# Fitting an antibody to Toxin HicA

How does an antibody hold a surface that is both greasy and charged? The site on Toxin HicA mixes nonpolar side chains with histidines, arginines and an aspartate, spread over helices, strands and loops. A binder must cover the nonpolar parts while finding partners for the polar groups it buries.

The target sequence: MKAAALLVRIRTKRQNVRFSDFVALIQALGFARDRQRGSHVAYHHACGAVLNIQNAGGEAKPYQIIQLLHVVDACGLKLK

The starting antibody Fv: VH: EVQLVESGGGLVQPGGSLRLSCAASGFTFSRYDMSWVRQAPGKGLEWVSVIRLSGNTYYADSVKGRFTISRHNSKNTLYLQMNSLRAEDTAVYYCARSEFMLGVWGQGTTVTVSS VL: DIVMTQSPSFLSASVGDRVTITCRASQGVKIYVAWYQQKPGKAPKLLIYAADYLHSGVPSRFSGSGSGTEFTLTISSLQPEDFATYYCQQYYSFNTSTFGQGTKLEIK

Structure prediction before any mutation:
Amino acid sequence: MKAAALLVRIRTKRQNVRFSDFVALIQALGFARDRQRGSHVAYHHACGAVLNIQNAGGEAKPYQIIQLLHVVDACGLKLK
Amino acid sequence: EVQLVESGGGLVQPGGSLRLSCAASGFTFSRYDMSWVRQAPGKGLEWVSVIRLSGNTYYADSVKGRFTISRHNSKNTLYLQMNSLRAEDTAVYYCARSEFMLGVWGQGTTVTVSS
Amino acid sequence: DIVMTQSPSFLSASVGDRVTITCRASQGVKIYVAWYQQKPGKAPKLLIYAADYLHSGVPSRFSGSGSGTEFTLTISSLQPEDFATYYCQQYYSFNTSTFGQGTKLEIK
Repeated sequence: MKAAALLVRIRTKRQNVRFSDFVALIQALGFARDRQRGSHVAYHHACGAVLNIQNAGGEAKPYQIIQLLHVVDACGLKLK
Repeated sequence: EVQLVESGGGLVQPGGSLRLSCAASGFTFSRYDMSWVRQAPGKGLEWVSVIRLSGNTYYADSVKGRFTISRHNSKNTLYLQMNSLRAEDTAVYYCARSEFMLGVWGQGTTVTVSS
Repeated sequence: DIVMTQSPSFLSASVGDRVTITCRASQGVKIYVAWYQQKPGKAPKLLIYAADYLHSGVPSRFSGSGSGTEFTLTISSLQPEDFATYYCQQYYSFNTSTFGQGTKLEIK
């Protein structure tokens, strides 16, 4: 799913989100990946936000999706 | 089992200092923001401070400049250094594991500021 | 600071009743409101986050709704263990968070 479509979808539908699509969206919003340790990957943004996300059987967890939306709203993030 | 256990509360005179500790277990401590919340006797909850994964710290206006939040990740411990204590700081102090909202709480430690 | 105002501050109800508690924010906080339950002498427990997401292990009789400035917590059929004080919290800002003043729910 393209990043723009996913960003619209996750406002109302946060189940069944592929982890790879979620990571692509995070990167399209301007997050940079830190070095990975185990199943968790940390992403940071110039606005000062850090996301620590986990691949849950190939899907993104709803609370992680809500955390991303929170940063989008609080930092005014836009797709690049 | 996920646990948070606060310690270091007690009786202190106005103008004094205390350091609260919060021992964390049952989860990867370094992967979570951590917060302090307090509750004065017979009153509601008051957010006090947060330390973010970025290392940034934020404080309620009522404690800014007097309180310092910190953490030691290899010891799984959160701290609150409280200086220049006032009677209004009398409360139960809770530590909480946060990802903005407060999903896990300790049982609290009581701080009493009295002459 | 964003002020969170709960209503009512005190509520008397019977087992089996449907109850609703309202929280109003002084400015828009989008969906970033949580609800907590606290019993005397105990730490608060998270019930609802992001306005309407049920926290793990919370009974389905609890639900939340709202966005922007007005939020509700609903208990569909009150149980004896639900008599407690309830707090809303906005966590929209990275810099600060604020709680409502609380709603004490007692047996009628």

All structures and binding outcomes here come from computer prediction, not from measurement. Residues are numbered sequentially along each chain, rather than by an antibody convention. Each round tests a pair of replacements on the template, the best design so far.

## The strand face and the end of the helix

Round 1. Would heavy-chain Arg31→Lys with light-chain Phe94→Lys strengthen the grip on the target?

Result: No, the predicted grip is far weaker. Lys31 keeps arginine's contacts with target His40 and Asn52. Phe94, however, covers target Ala49, Val71, Ala74 and Cys75, whereas lysine only grazes that area. A charge probably suits this nonpolar patch poorly. The starting design remains the template.

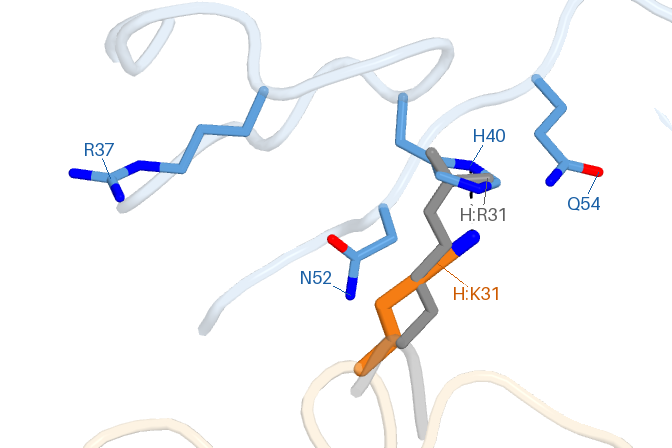
Heavy-chain Arg31→Lys near target Arg37, His40 and Asn52, with the old side chain gray, the new one orange and target residues blue. Each close-up shows one of several predicted models, with close polar atoms joined by dashes; the text follows the consensus of the predictions, so the two can differ.

Round 2. Is heavy-chain Ser54→Arg with light-chain Phe94→Ala expected to raise or lower affinity?

Result: It is expected to lower it. Arg54, in CDR-H2, gains a hydrogen bond to target His44, but heavy-chain Arg31 now sits near the like-charged target Arg37. Ala94 hardly reaches target Ala74 and seems too small to cover the patch. Neither is kept.

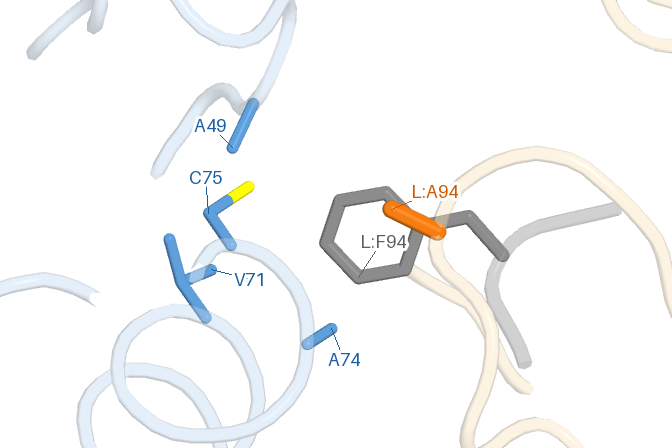
Light-chain Phe94→Ala beside target Ala49, Val71, Ala74 and Cys75.

Round 3. For binding, is heavy-chain Arg31→Phe with light-chain Tyr92→Arg an upgrade or a downgrade?

Result: A predicted downgrade. Phe31 lies against target His40 but cannot hydrogen-bond to it as arginine does. Arg92 keeps the backbone bond to target His70 and reaches target Asp73, while light-chain Lys30 ends up near the positive target Arg11. The lost bond or the repulsion could be responsible, and the template stands.

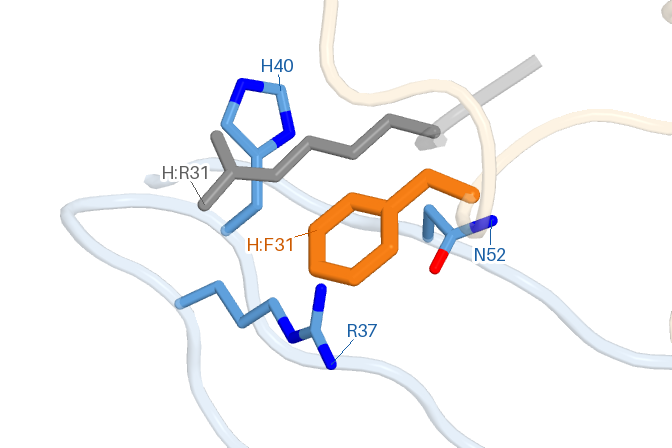
Heavy-chain Arg31→Phe beside target Arg37, His40 and Asn52.

## Around target His70

Round 4. Would light-chain Tyr32→Phe with light-chain Phe94→Trp tighten the hold?

Result: No, predicted binding falls sharply, and the variant cannot be placed reliably. In the template, Tyr32 of CDR-L1 hydrogen-bonds to target Asp73 and the backbone of target Leu69 and His70. Phenylalanine lacks the hydroxyl for such bonding, and tryptophan may crowd position 94. Both are dropped.

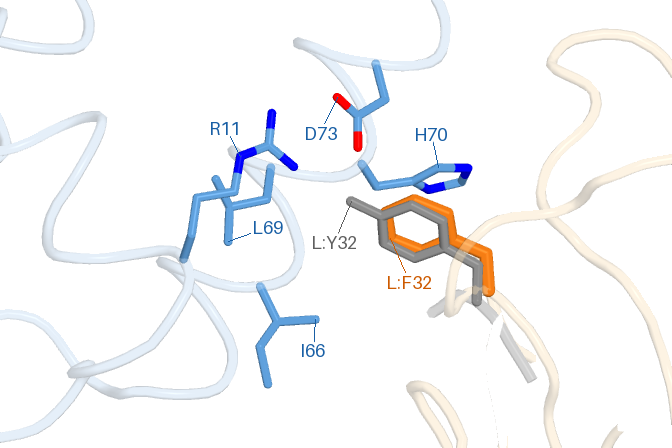
Light-chain Tyr32→Phe near target Leu69, His70 and Asp73.

Round 5. Should heavy-chain Ser54→Ala with light-chain Tyr92→Asp enhance or reduce affinity?

Result: The prediction is a reduction. Ala54 settles against target Gly48, and Asp92 retains the backbone bond to target His70. But the salt bridge from light-chain Lys30 to target Asp73 disappears, as does the bond from light-chain Tyr53 to target Arg14. A new negative charge near Asp73 may be the disturbance. The template is unchanged.

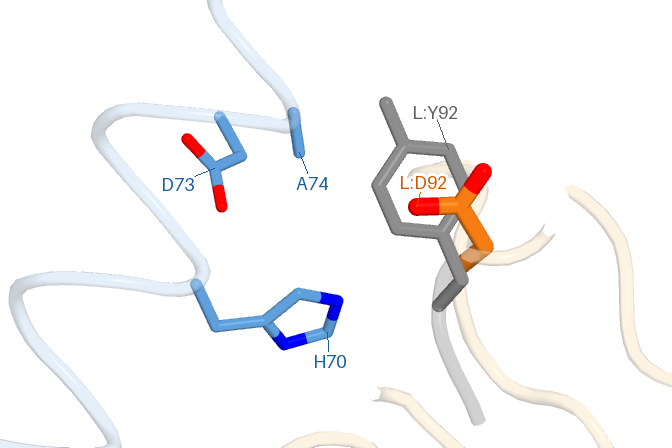
Light-chain Tyr92→Asp near target His70, Asp73 and Ala74.

Round 6. Is heavy-chain Leu102→Pro with light-chain Phe94→Leu a step up or down for binding?

Result: A predicted step up, and this becomes the template. Position 102 has no lasting target contact before or after, and Leu94 rests only against target Ala74, so contacts do not explain the gain. Leucine may fit the nonpolar patch more comfortably, or proline may steady CDR-H3.

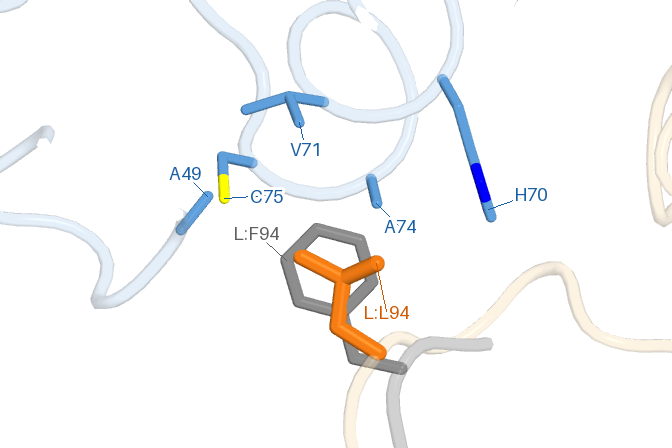
Light-chain Phe94→Leu beside target Ala49, Val71, Ala74 and Cys75.

## Along the helix and its neighboring loops

Round 7. Would heavy-chain Phe100→Arg with light-chain Tyr53→Met strengthen the grip?

Result: No, the modelled grip weakens. Phe100 touches target Gln67, His70 and Val71, while arginine keeps only His70. Met53, in CDR-L2, gives up tyrosine's bond to target Arg14 and its contact with target Ile66. Thinner coverage of the helix is a plausible cause, and neither carries forward.

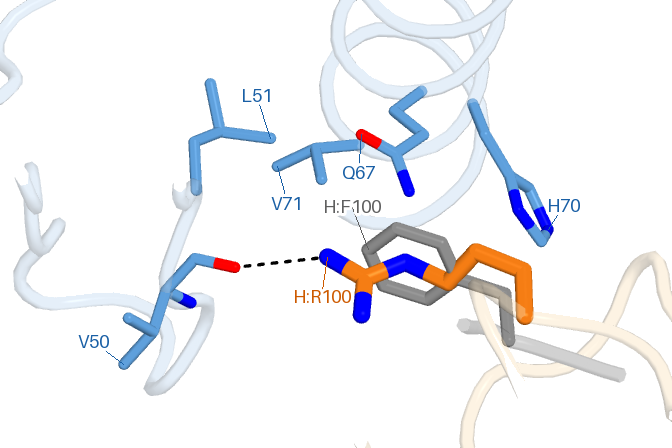
Heavy-chain Phe100→Arg near target Gln67, His70 and Val71.

Round 8. Is heavy-chain Ser54→Lys with light-chain Tyr92→Leu expected to help or hurt affinity?

Result: It is expected to do neither, so the template stays. Lys54 loses serine's bond to the backbone of target Gly48, and heavy-chain Arg31 loses its bond to target His40. Leu92 still bonds to target His70 through its backbone, which needs no aromatic ring.

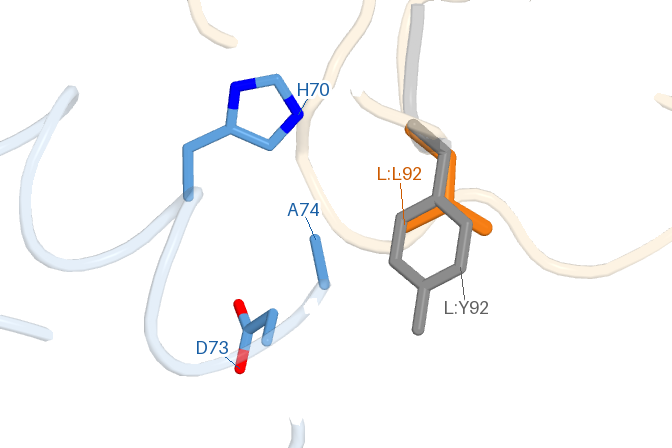
Light-chain Tyr92→Leu near target His70, Asp73 and Ala74.

Round 9. For binding, is light-chain Tyr32→Phe with light-chain Tyr53→Lys an upgrade or a downgrade?

Result: A large predicted downgrade, with no trustworthy bound arrangement. The hydroxyl at position 32 is missing again, and lysine puts a positive charge where Tyr53 meets target Arg14. The repeat casts suspicion on Phe32 without isolating it. The pair is discarded.

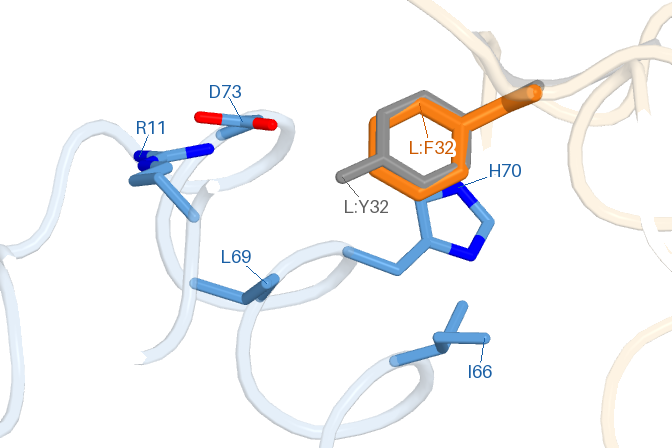
Light-chain Tyr32→Phe, overlaid on the template's pose, near target Leu69, His70 and Asp73.

Round 10. Would heavy-chain Arg31→Tyr with heavy-chain Phe100→Tyr improve the hold?

Result: No, the hold is predicted to loosen. Tyr31 stays in contact with target Arg37 and His40 but loses arginine's hydrogen bonds to them. Tyr100 keeps target His70 and lets go of Gln67 and Val71, perhaps because its hydroxyl fits poorly there. Neither is adopted.

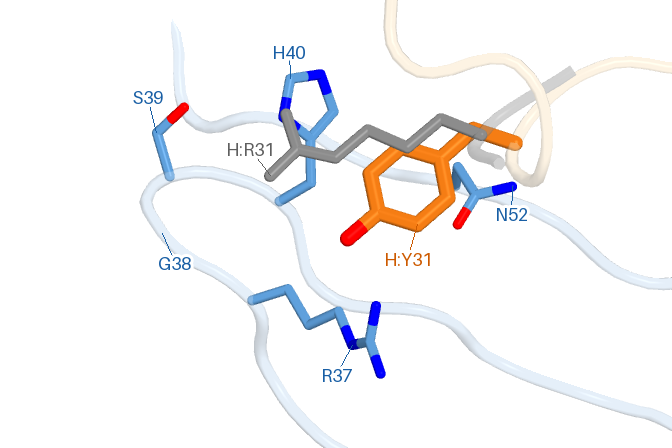
Heavy-chain Arg31→Tyr beside target Arg37, His40 and Asn52.

Round 11. Should heavy-chain Ser54→Ala with light-chain Tyr49→Trp raise or lower affinity?

Result: Predicted affinity hardly moves. The larger ring at framework position 49 adds target Ile66 to its contact with target Tyr63. Meanwhile Ala54 gives up the bond to target Gly48, and bonds to target Arg14 and Arg37 lapse elsewhere. Gains and losses may cancel, and the template remains.

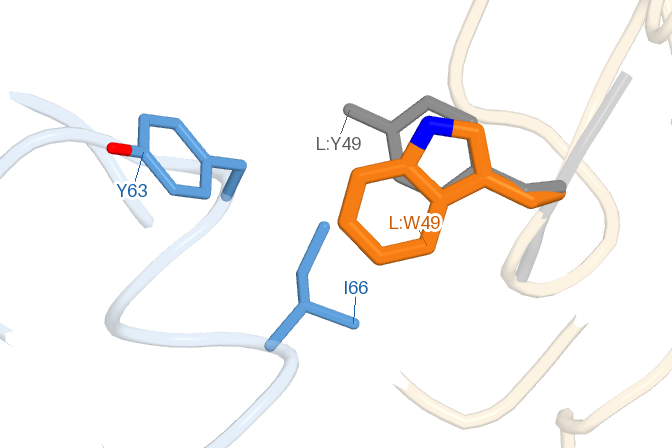
Light-chain Tyr49→Trp beside target Tyr63 and Ile66.

Round 12. Is light-chain Tyr32→Asn with light-chain Leu94→Thr a step up or down for binding?

Result: A steep predicted step down, with the binder's placement uncertain. Asparagine can hydrogen-bond but probably lacks tyrosine's reach, and it has no ring to lay against target His70. Threonine also offers target Ala74 less nonpolar surface than leucine. Both are set aside.

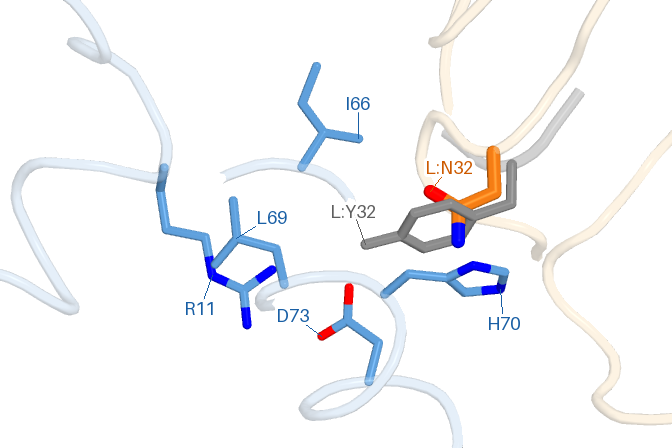
Light-chain Tyr32→Asn, overlaid on the template's pose, near target Leu69, His70 and Asp73.

## The polar rim and the helix face

Round 13. Would heavy-chain Arg31→His with light-chain Lys30→His strengthen the grip?

Result: No, predicted binding stays roughly where it is, and so does the template. His31 still touches target His40 and Asn52, without arginine's bonds to His40 and Arg37. His30 touches target Asp73 without a salt bridge. These lost interactions appear dispensable here, perhaps because water competes for them.

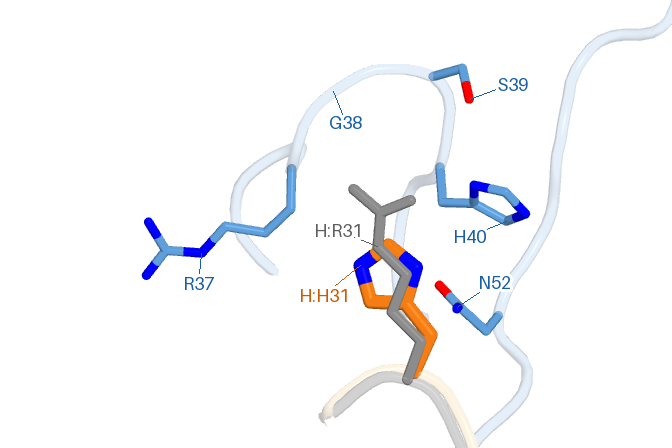
Heavy-chain Arg31→His beside target Arg37, His40 and Asn52.

Round 14. Is heavy-chain Ser54→Gly with light-chain Tyr53→Glu expected to enhance or reduce affinity?

Result: Little change is expected. Glu53 forms a salt bridge with target Arg14 but leaves target Ile66, and Gly54 loses the bond to target Gly48. The charge pair may only repay what is surrendered. The template holds.

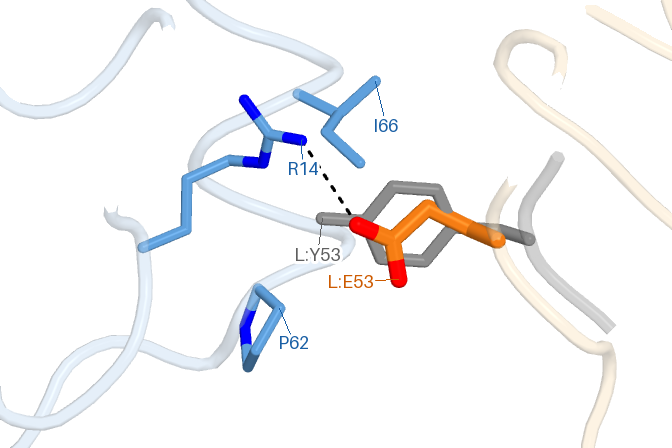
Light-chain Tyr53→Glu near target Arg14, Pro62 and Ile66.

Round 15. For binding, is heavy-chain Ser54→Gly with heavy-chain Phe100→Met an upgrade or a downgrade?

Result: A predicted upgrade, and the new template. Met100 gives up target Val71 but keeps Gln67 and His70 and adds Tyr63 and Ile66. Its flexible, nonpolar chain seems to follow the helix better than a ring. Gly54 only brushes target Val50, which makes methionine the likelier contributor, though it is never tested alone.

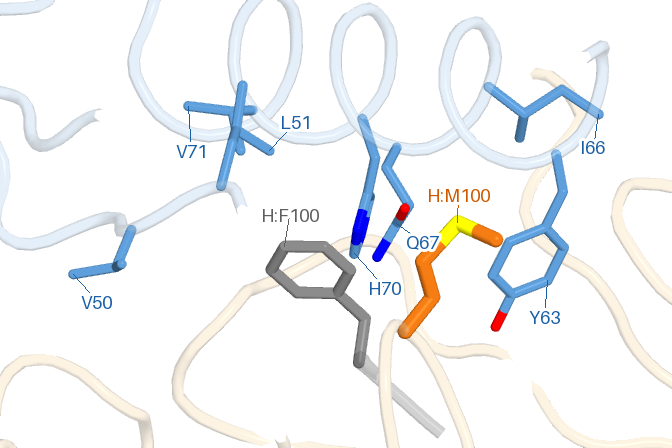
Heavy-chain Phe100→Met along target Tyr63, Ile66, Gln67, His70 and Val71.

Round 16. Would light-chain Tyr53→Gln with light-chain Tyr92→Leu tighten the hold?

Result: Yes, predicted binding strengthens, and both join the template. Gln53 releases target Arg14 but stays against Ile66, which methionine and glutamate do not. Leu92 preserves the backbone bond to target His70. Light-chain Lys30 is no longer close to target Arg11, possibly easing repulsion, but the contacts explain the gain only in part.

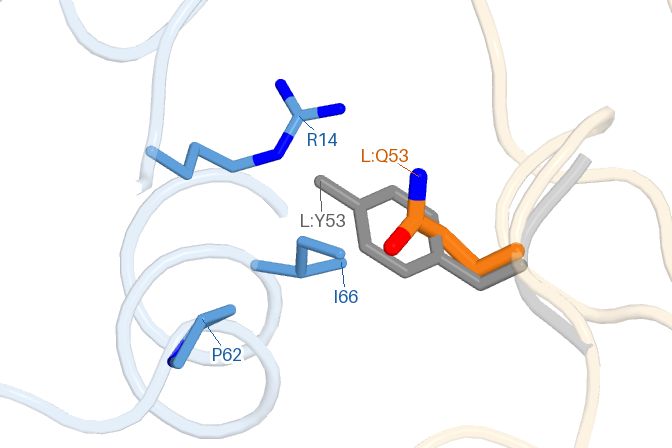
Light-chain Tyr53→Gln near target Arg14, Pro62 and Ile66.

Round 17. Should heavy-chain Leu53→Gln with light-chain Tyr49→Phe raise or lower affinity?

Result: Predicted affinity is about the same. Heavy-chain Gln53 keeps leucine's contact with target Val50 and adds a bond to target Asn52. Phe49 meets target Tyr63 as tyrosine does, suggesting that this hydroxyl matters little. Neither is retained.

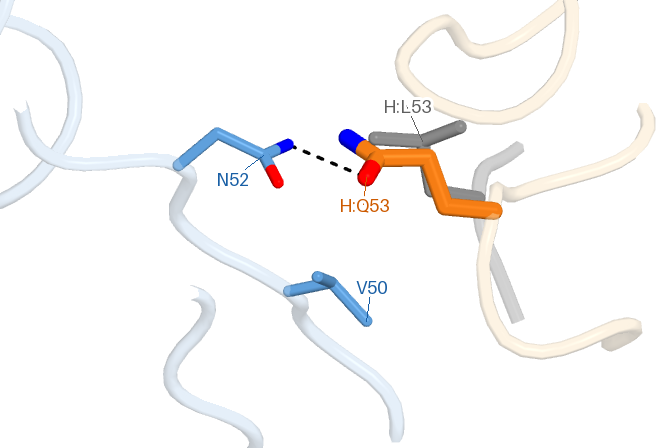
Heavy-chain Leu53→Gln beside target Val50 and Asn52.

## The whole interface

The best design comes from round 16 and is predicted to bind far better than the start, with a confidently modelled interface. It carries heavy-chain Ser54→Gly, Phe100→Met and Leu102→Pro, and light-chain Tyr53→Gln, Tyr92→Leu and Phe94→Leu.

Its sequence: VH: EVQLVESGGGLVQPGGSLRLSCAASGFTFSRYDMSWVRQAPGKGLEWVSVIRLGGNTYYADSVKGRFTISRHNSKNTLYLQMNSLRAEDTAVYYCARSEMMPGVWGQGTTVTVSS VL: DIVMTQSPSFLSASVGDRVTITCRASQGVKIYVAWYQQKPGKAPKLLIYAADQLHSGVPSRFSGSGSGTEFTLTISSLQPEDFATYYCQQYLSLNTSTFGQGTKLEIK

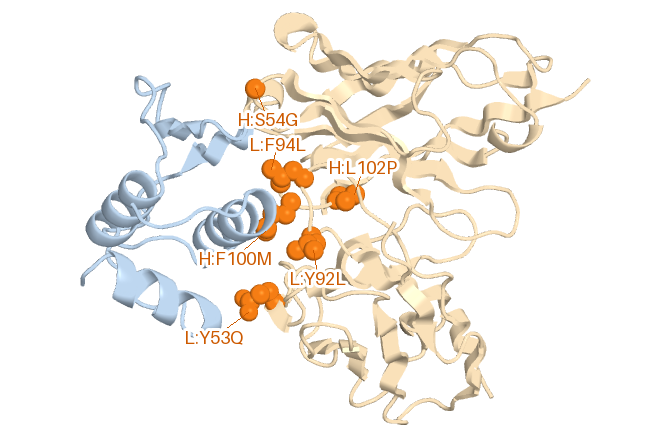
The final complex, with the target pale blue, the binder pale orange and side chains that differ from the start as orange spheres.

## What this target wants

The predictions favor a binder built around the target helix from Tyr63 to Ala74. Keep light-chain Tyr32, whose ring and hydroxyl engage target His70 and Asp73; every pair that replaces it loses a dependable pose. Keep the backbone bonds from light-chain 91 and 92 to target His70 as well.

Along this helix, the favored designs use moderate, uncharged side chains: methionine at heavy-chain 100, leucine at light-chain 92 and 94, and glutamine at light-chain 53 against target Ile66. Target Tyr63 is met by a ring at light-chain 49 and a hydrogen bond from heavy-chain Glu99.

The rim looks more tolerant. Heavy-chain Arg31 and light-chain Lys30 pair with target His40 and Asp73, though histidines serve about equally in the predictions, and heavy-chain 54 accepts several side chains.

Because replacements come in pairs, the warnings are inferences. The predictions discourage a charge at light-chain 92 or 94, a tiny side chain at light-chain 94, arginine or tyrosine at heavy-chain 100, and phenylalanine or tyrosine at heavy-chain 31. An added hydrogen bond or salt bridge does not by itself promise better predicted binding.